# A nanobody on the Metanogen output domain-containing protein: design notebook

The target is the bacterial Metanogen output domain-containing protein; the binder is a nanobody, numbered sequentially along its chain.

Target sequence: MATEEKKKENLLEMLSYTVFGLAQGMWELFGDSSFATSTTIGDMMVARAEKAAGLEVQGETPDEILTEIVRLSVDELGLMEDGKAVFTGDHITIECDHCKGCTMCNGLQSHGVQPFYCSMFCMASSALREGTGHKNRFLSRKYDEGTKTCTIEIQTMQ
Starting nanobody, the first parent: QVQLQESGGGLVQAGSSLRLACAATGSISSFDSMGWYRQAPGKQRGMVAIITGSGGTTYADSVKGRFTISRDNAKNTVYLQMNSLKPEDTATYYCHATNFKFKGIDIDEENYWGQGTQVTVSS

Co-folded model of the target and the binder:
Amino acid sequence: MATEEKKKENLLEMLSYTVFGLAQGMWELFGDSSFATSTTIGDMMVARAEKAAGLEVQGETPDEILTEIVRLSVDELGLMEDGKAVFTGDHITIECDHCKGCTMCNGLQSHGVQPFYCSMFCMASSALREGTGHKNRFLSRKYDEGTKTCTIEIQTMQ
Amino acid sequence: QVQLQESGGGLVQAGSSLRLACAATGSISSFDSMGWYRQAPGKQRGMVAIITGSGGTTYADSVKGRFTISRDNAKNTVYLQMNSLKPEDTATYYCHATNFKFKGIDIDEENYWGQGTQVTVSS
Repeated sequence: MATEEKKKENLLEMLSYTVFGLAQGMWELFGDSSFATSTTIGDMMVARAEKAAGLEVQGETPDEILTEIVRLSVDELGLMEDGKAVFTGDHITIECDHCKGCTMCNGLQSHGVQPFYCSMFCMASSALREGTGHKNRFLSRKYDEGTKTCTIEIQTMQ
Repeated sequence: QVQLQESGGGLVQAGSSLRLACAATGSISSFDSMGWYRQAPGKQRGMVAIITGSGGTTYADSVKGRFTISRDNAKNTVYLQMNSLKPEDTATYYCHATNFKFKGIDIDEENYWGQGTQVTVSS
């Protein structure tokens, strides 16, 4: 009979396989259309994080909104050690330092699944849609193993 | 020990076809996915095609409609049928295979690469 600690570990692993399999299966069935779900995923994540932190994501401009998402991810959630959003025209670059979600994203990308479920992209997409009404298009995600940094590029749509 | 061996590369003229094969040998009976990557001189290695254990396929935009990936699970072999070849397809083609498992929320991946096979497409 497994110990209580081993049972928790086994359950967490089973949930991880479930998430991986759902993302992979979704991509195999829908391809790029899987990105239509990113805002819904983000809505659930932002709502849970706001409730846990007792805060609302605040801001009127994309700049302010994404700064708050990064702050929440670092200071309240511990999702990553540091981060920033950089804006150039209609392009947004989100830099994530030591993000806990990157091993899942890296694994899925190595299996050909684009990161429509990526935590930072999903939360950013949700918060930007809520605050500005604009849609966001995923452009790329790159990971640097040497620095443990992830760079996500997004295009803001009107 | 797992080894991936590519074959089927060569020098061909534009418009021709080639079929690459990658056979896996060693202590692993199956992979969660197998695929092909390519690298031209001075460029980064890029995905060409991936096939999962369930048969799902993903292709780079530059090869869609021209290349087809398939696998023979009984032989642990993946194939890349390359039709309507262009000079831009000139590259070293690498076989890739991966398995994974989770420890908690962390994924532990084993990645295997072949040594590469040259495909050269002359105009």

Every structure, contact and binding outcome below is a computer prediction; nothing here has been measured in the laboratory.

## CDR1 and the CDR3 aromatics, near target H111 and Y17

The first design carried D32E/F100W. Its predicted binding was weaker than the parent's, so neither swap was kept. In the parent, D32 in CDR1 only grazed target H111, while F100 in CDR3 packed against Y17, F20 and H111. The model gave no reliable placement for the new side chains. One possible reason is size: both replacements are larger than the originals, and W100 would need extra room among residues F100 already filled. The pair cannot be separated.

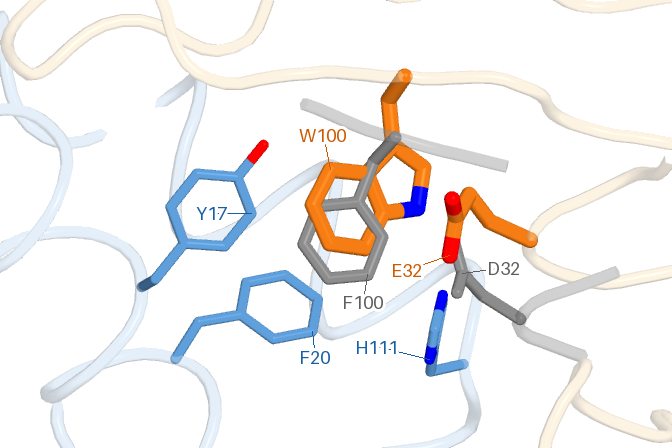
Close-up of F100W and D32E, with the old side chains in gray, the new ones in orange and target residues Y17, F20 and H111 in blue. Dashes in these pictures mark polar contacts in a single prediction; only those that persist from model to model count as bonds in the text.

The next design, S33F/F102L, was also computed to be unfavorable, and the parent stood. S33 had rested on target H111. F102 was more deeply engaged, packing on E13, S16, Y17, F20 and M104 while its backbone hydrogen-bonded to Y17. The new pose was too uncertain to read. Leucine is greasy but lacks phenylalanine's flat aromatic ring, which may matter beside Y17 and F20, though S33F could equally be responsible.

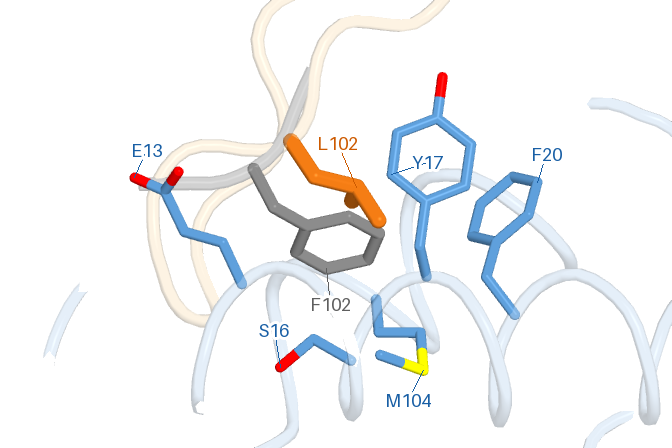
Close-up of F102L beside target residues E13, S16, Y17, F20 and M104.

D32S was then tried alone. This swap was computed to be favorable, and it was carried forward into a new parent. Where D32 had only grazed target H111, S32 packed on it and formed a hydrogen bond with it. A short, uncharged, polar side chain probably suits this spot beside the histidine.

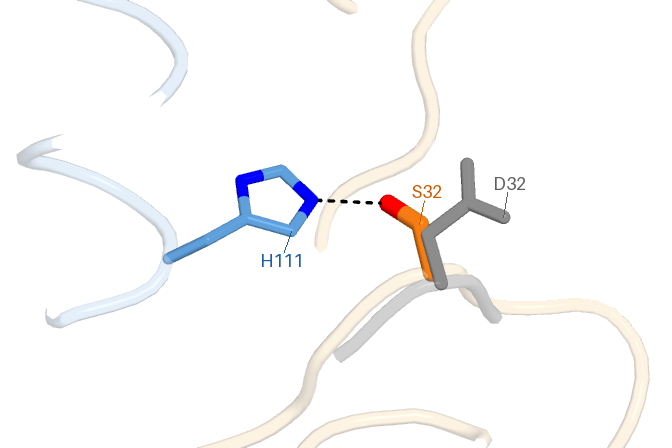
Close-up of D32S beside target residue H111.

## The CDR2 edge and CDR1, near G112 and H111

T58S/K103L followed, and predicted binding became much weaker; both swaps were dropped. T58 in CDR2 had packed on target G112, its side chain hydrogen-bonding to that residue's backbone. K103 in CDR3 had lain at the fringe of E13. Serine keeps threonine's hydroxyl but loses a methyl group, whereas leucine removes a positive charge near an acidic residue. Either could have contributed, but no dependable contacts emerged to show which did.

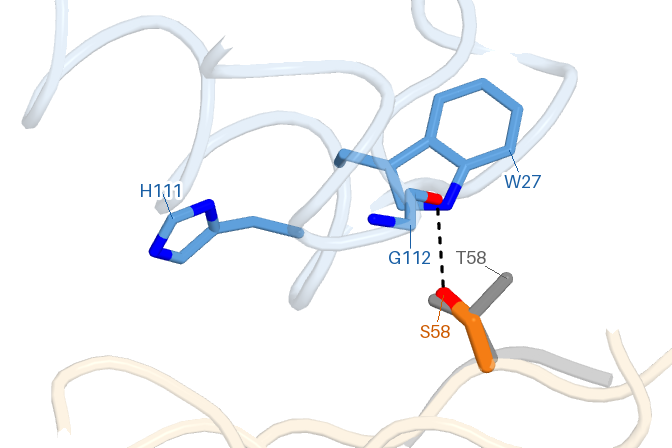
Close-up of T58S with target residues W27, H111 and G112.

S32G tested the newly acquired serine. Predicted binding was weaker, and S32 stayed. Glycine has no side chain with which to hydrogen-bond to target H111, and only a marginal contact remained there. Elsewhere, binder F31 gained packing on Y17, evidently without making up the difference. The likely reading is that the serine side chain itself was useful.

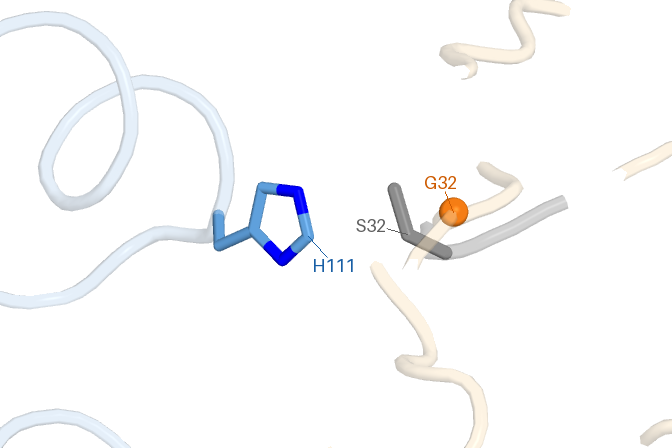
Close-up of S32G at target residue H111.

## The CDR3 tip, against E13, S16, Y17 and F20

G56L/F102A/G104E combined one CDR2 swap with two in CDR3. The result was computed to be highly unfavorable, and the parent was unchanged. G56 had only brushed target E28; F102 packed on S16, Y17, F20 and M104, with its backbone bonded to Y17; G104 used its backbone to bond to E13 and S16. Alanine is too small to replace the phenylalanine ring, and E104 would put a negative charge near acidic E13. Both are plausible faults, but the three swaps cannot be told apart.

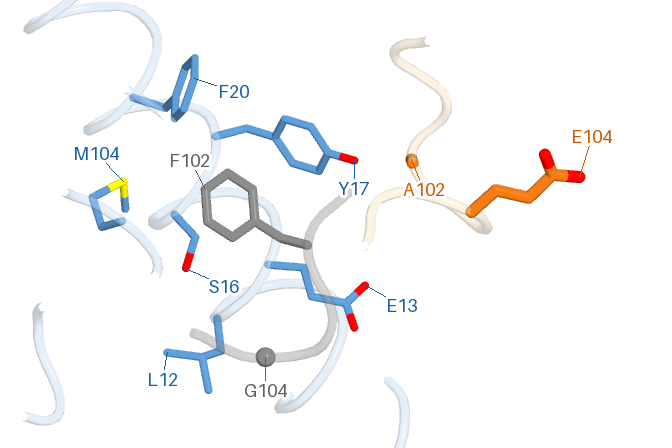
Close-up of F102A and G104E, laid onto the earlier design's pose, with target residues L12, E13, S16, Y17, F20 and M104.

F102K isolated the aromatic position. Predicted binding was again much weaker, and F102 remained. The model could not settle on a pose for the lysine. A flexible, charged chain is probably a poor substitute for an aromatic ring packed on Y17, F20 and M104, even with E13 nearby.

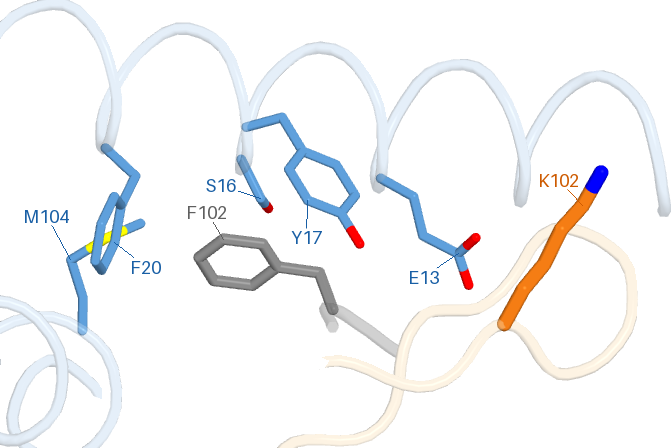
Close-up of F102K, laid onto the earlier design's pose, with target residues E13, S16, Y17, F20 and M104.

G56A/F100Y/I105L made three gentler changes. Together they sharply weakened predicted binding, and none was retained. F100 had packed on Y17, F20 and H111, and I105 on L12. Tyrosine adds a polar hydroxyl to the phenylalanine ring, a possible burden in a packed setting, while leucine merely changes the shape of isoleucine. With no trustworthy placement and three swaps at once, the cause stays open.

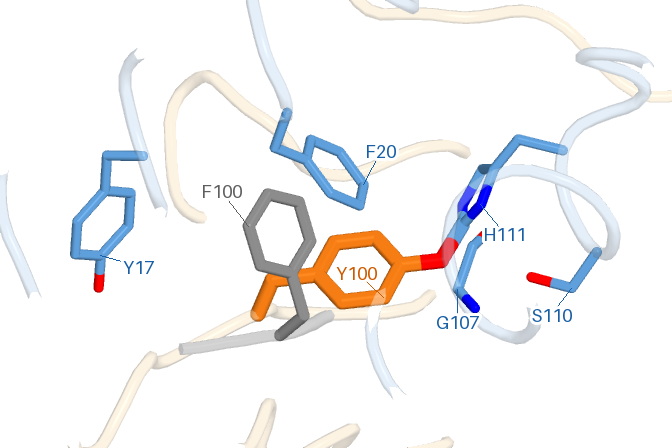
Close-up of F100Y with target residues Y17, F20, G107, S110 and H111.

G104T changed a single residue. It was computed to be highly unfavorable, so the glycine stayed. In the parent, G104 relied on backbone hydrogen bonds to target E13 and S16. Threonine is not charged, but it is bulkier, and any side chain here may disturb that close backbone approach. The prediction offered no clear new contacts to test the idea.

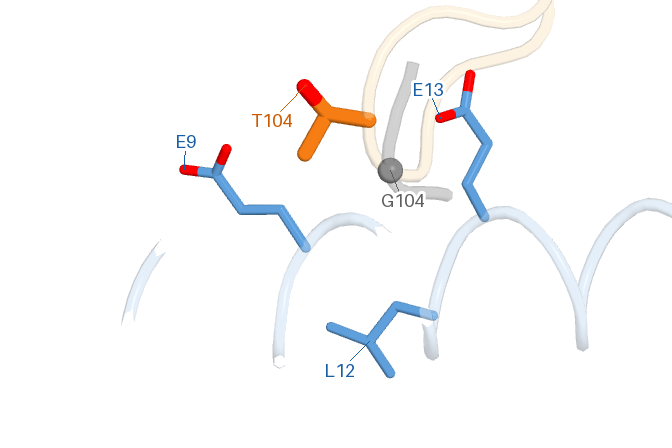
Close-up of G104T with target residues E9, L12 and E13.

## CDR2 at W27 and CDR3 at T103

G56F/I107L paired a CDR2 swap with one in CDR3. Predicted binding was much stronger, and both swaps entered the new parent. G56 had only skimmed E28; F56 packed on W27 and E28. I107 had packed on F20 and T103; L107 kept those contacts, added M104 and G107, and gained a backbone hydrogen bond to T103. The side chain of S33 also bonded to the backbone of S110, while T52 lost its bond to E28 and T58 its bond to G112. The added hydrophobic contact probably outweighed those losses, but the two swaps were not tested apart.

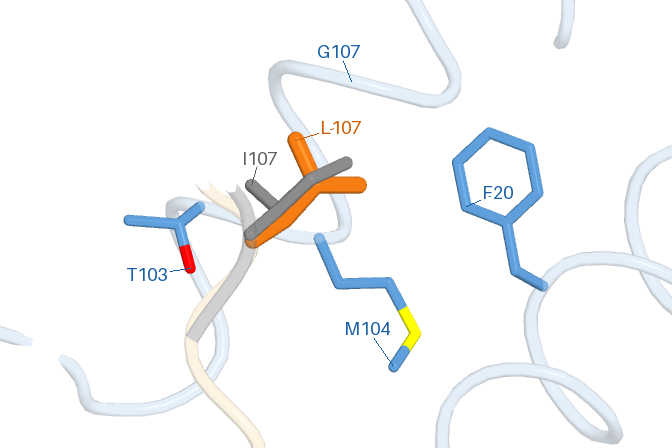
Close-up of I107L with target residues F20, T103, M104 and G107.

## CDR1 again, near S110 and H111

S33H came next. Predicted binding was much weaker, and the swap was rejected, although H33 hydrogen-bonded to target Q24 and H111 and still packed on H111. The costs lay around it: S32 lost both its hydrogen bond and its packing at H111, and T58 lost its packing on G112. The bulkier histidine may have displaced these neighbors.

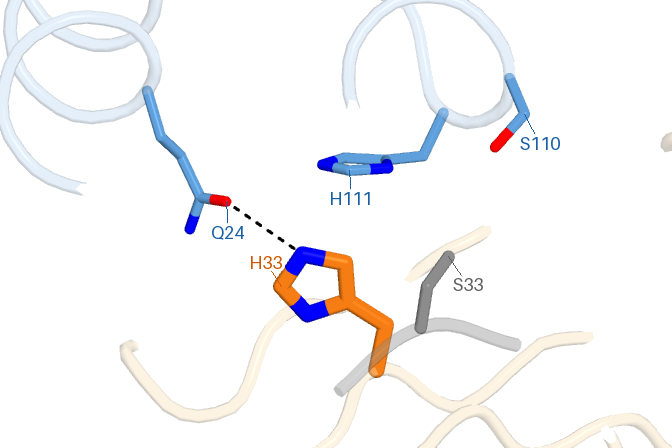
Close-up of S33H with target residues Q24, S110 and H111.

S33A/N99T/N111H took the same position in the other direction and added two CDR3 swaps. The trio was computed to be favorable and became the new parent. A33 kept its packing on target H111 but gave up the hydrogen bond to S110. T99, like N99, had no steady target contact, and the binder's own H111 just reached target S110. These contacts do not account for the gain, nor do they show which swap supplied it.

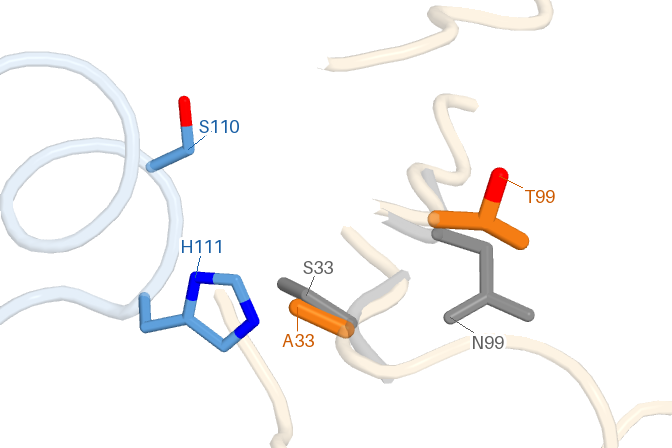
Close-up of S33A and N99T with target residues S110 and H111.

## CDR2 at E28 and the length of CDR3

S54M/L107T was computed to be highly unfavorable, and the parent held. S54 had hydrogen-bonded to E28, which methionine's side chain is poorly suited to do. L107 had packed on F20, T103, M104 and G107, where the smaller, more polar threonine offers less greasy surface. Both explanations are reasonable, but the uncertain pose confirms neither.

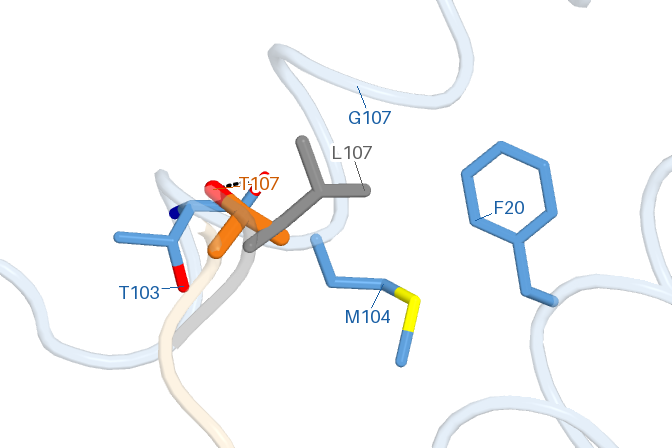
Close-up of L107T with target residues F20, T103, M104 and G107.

F102W/G104M returned to the CDR3 tip. Predicted binding fell sharply, and both swaps were discarded. W102 kept only its packing on Y17, and M104 in the binder kept the backbone bond to E13 but not the one to S16. L107 also lost its backbone bond to T103 and its packing on T103 and G107, while I50 gained packing on S110. The added bulk may have shifted the loop, though the swaps' separate effects are unknown.

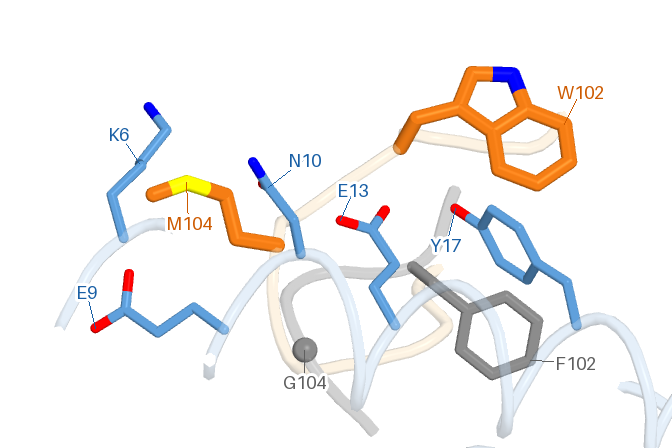
Close-up of F102W and G104M, with the old binder laid onto the new pose and target residues K6, E9, N10, E13 and Y17.

K103T/I105V/D106E left predicted binding essentially unchanged, so the parent was kept. T103 in the binder, like K103, scarcely met E13. V105 still packed on L12 but no longer on K100, as expected of a smaller side chain. E106 formed a salt bridge with K100, and E109 gained packing on G107. These gains and losses may have offset one another.

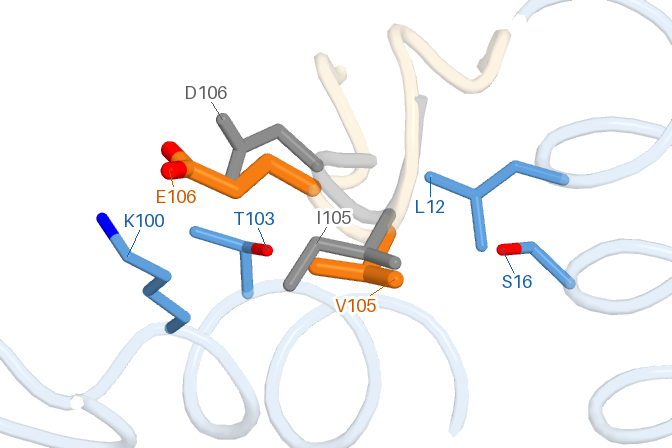
Close-up of I105V and D106E with target residues L12, S16, K100 and T103.

T52Y/F102M/G104R was computed to be highly unfavorable, and nothing was carried forward. T52 had packed on target H111, while F102 and G104 held their familiar places at the tip. Methionine is hydrophobic but not aromatic, and arginine is far bulkier than glycine; either might disrupt the tip. No readable pose was available to divide the blame, and T52Y may have shared it.

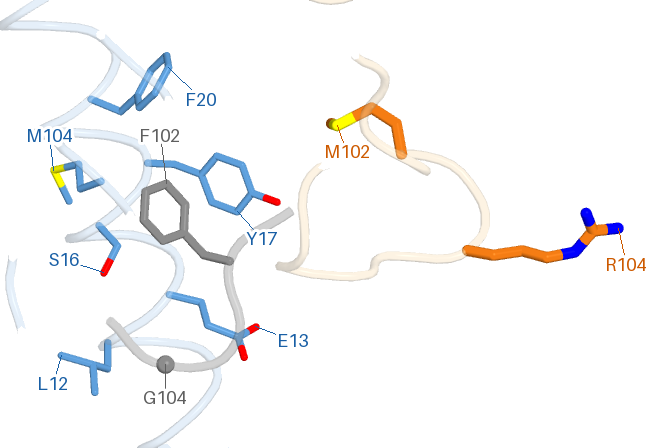
Close-up of F102M and G104R, laid onto the earlier design's pose, with target residues L12, E13, S16, Y17, F20 and M104.

F102Y made the smallest change at the tip, adding one hydroxyl to the ring. Even so, predicted binding was much weaker, and F102 stayed. Y102 lost the packing on S16, Y17, F20 and M104 and the backbone bond to Y17, leaving a faint contact with E13. The added polar group probably fits poorly in this largely hydrophobic contact.

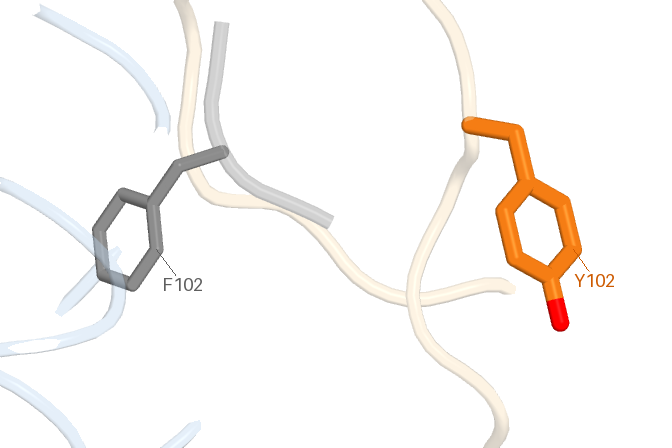
Close-up of F102Y, with the old binder laid onto the new pose and no target residue close enough to be drawn.

## The whole interface

The overall best was the parent established by S33A/N99T/N111H, which also carried D32S and G56F/I107L. Its predicted binding was much stronger than the starting nanobody's, and its modelled interface was confident.

Final nanobody sequence: QVQLQESGGGLVQAGSSLRLACAATGSISSFSAMGWYRQAPGKQRGMVAIITGSGFTTYADSVKGRFTISRDNAKNTVYLQMNSLKPEDTATYYCHATTFKFKGIDLDEEHYWGQGTQVTVSS

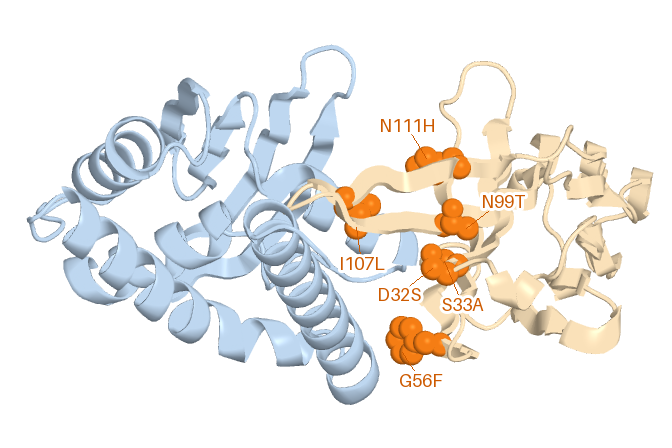
The whole final complex, with the target in pale blue, the binder in pale orange and the side chains that differ from the start as orange spheres.

## What this target wants from a binder

The predictions favor a CDR3 tip built on F102 and G104. Phenylalanine at 102 packs among S16, Y17, F20 and M104; lysine and tyrosine each failed there alone, and leucine, alanine, tryptophan and methionine failed in combinations. Position 104 favors glycine, whose backbone meets E13 and S16: threonine failed alone, and larger side chains failed in company.

Around that tip, the predictions favor hydrophobic side chains: F100 near Y17, F20 and H111, isoleucine or perhaps valine at 105 against L12, and leucine at 107 near F20, T103 and M104. F56 beside W27 looks promising, though its gain came together with I107L.

CDR1 should stay small near H111. Serine is favored at 32, where glycine was weaker, and alanine at 33 is compatible with the best design, while histidine there was strongly unfavorable. In CDR2, keeping S54 near E28 and T58 near G112 is the cautious choice, since their replacements were tested only alongside other swaps. Above all, the predictions advise against bulk at 104 and against any replacement tried so far for F102.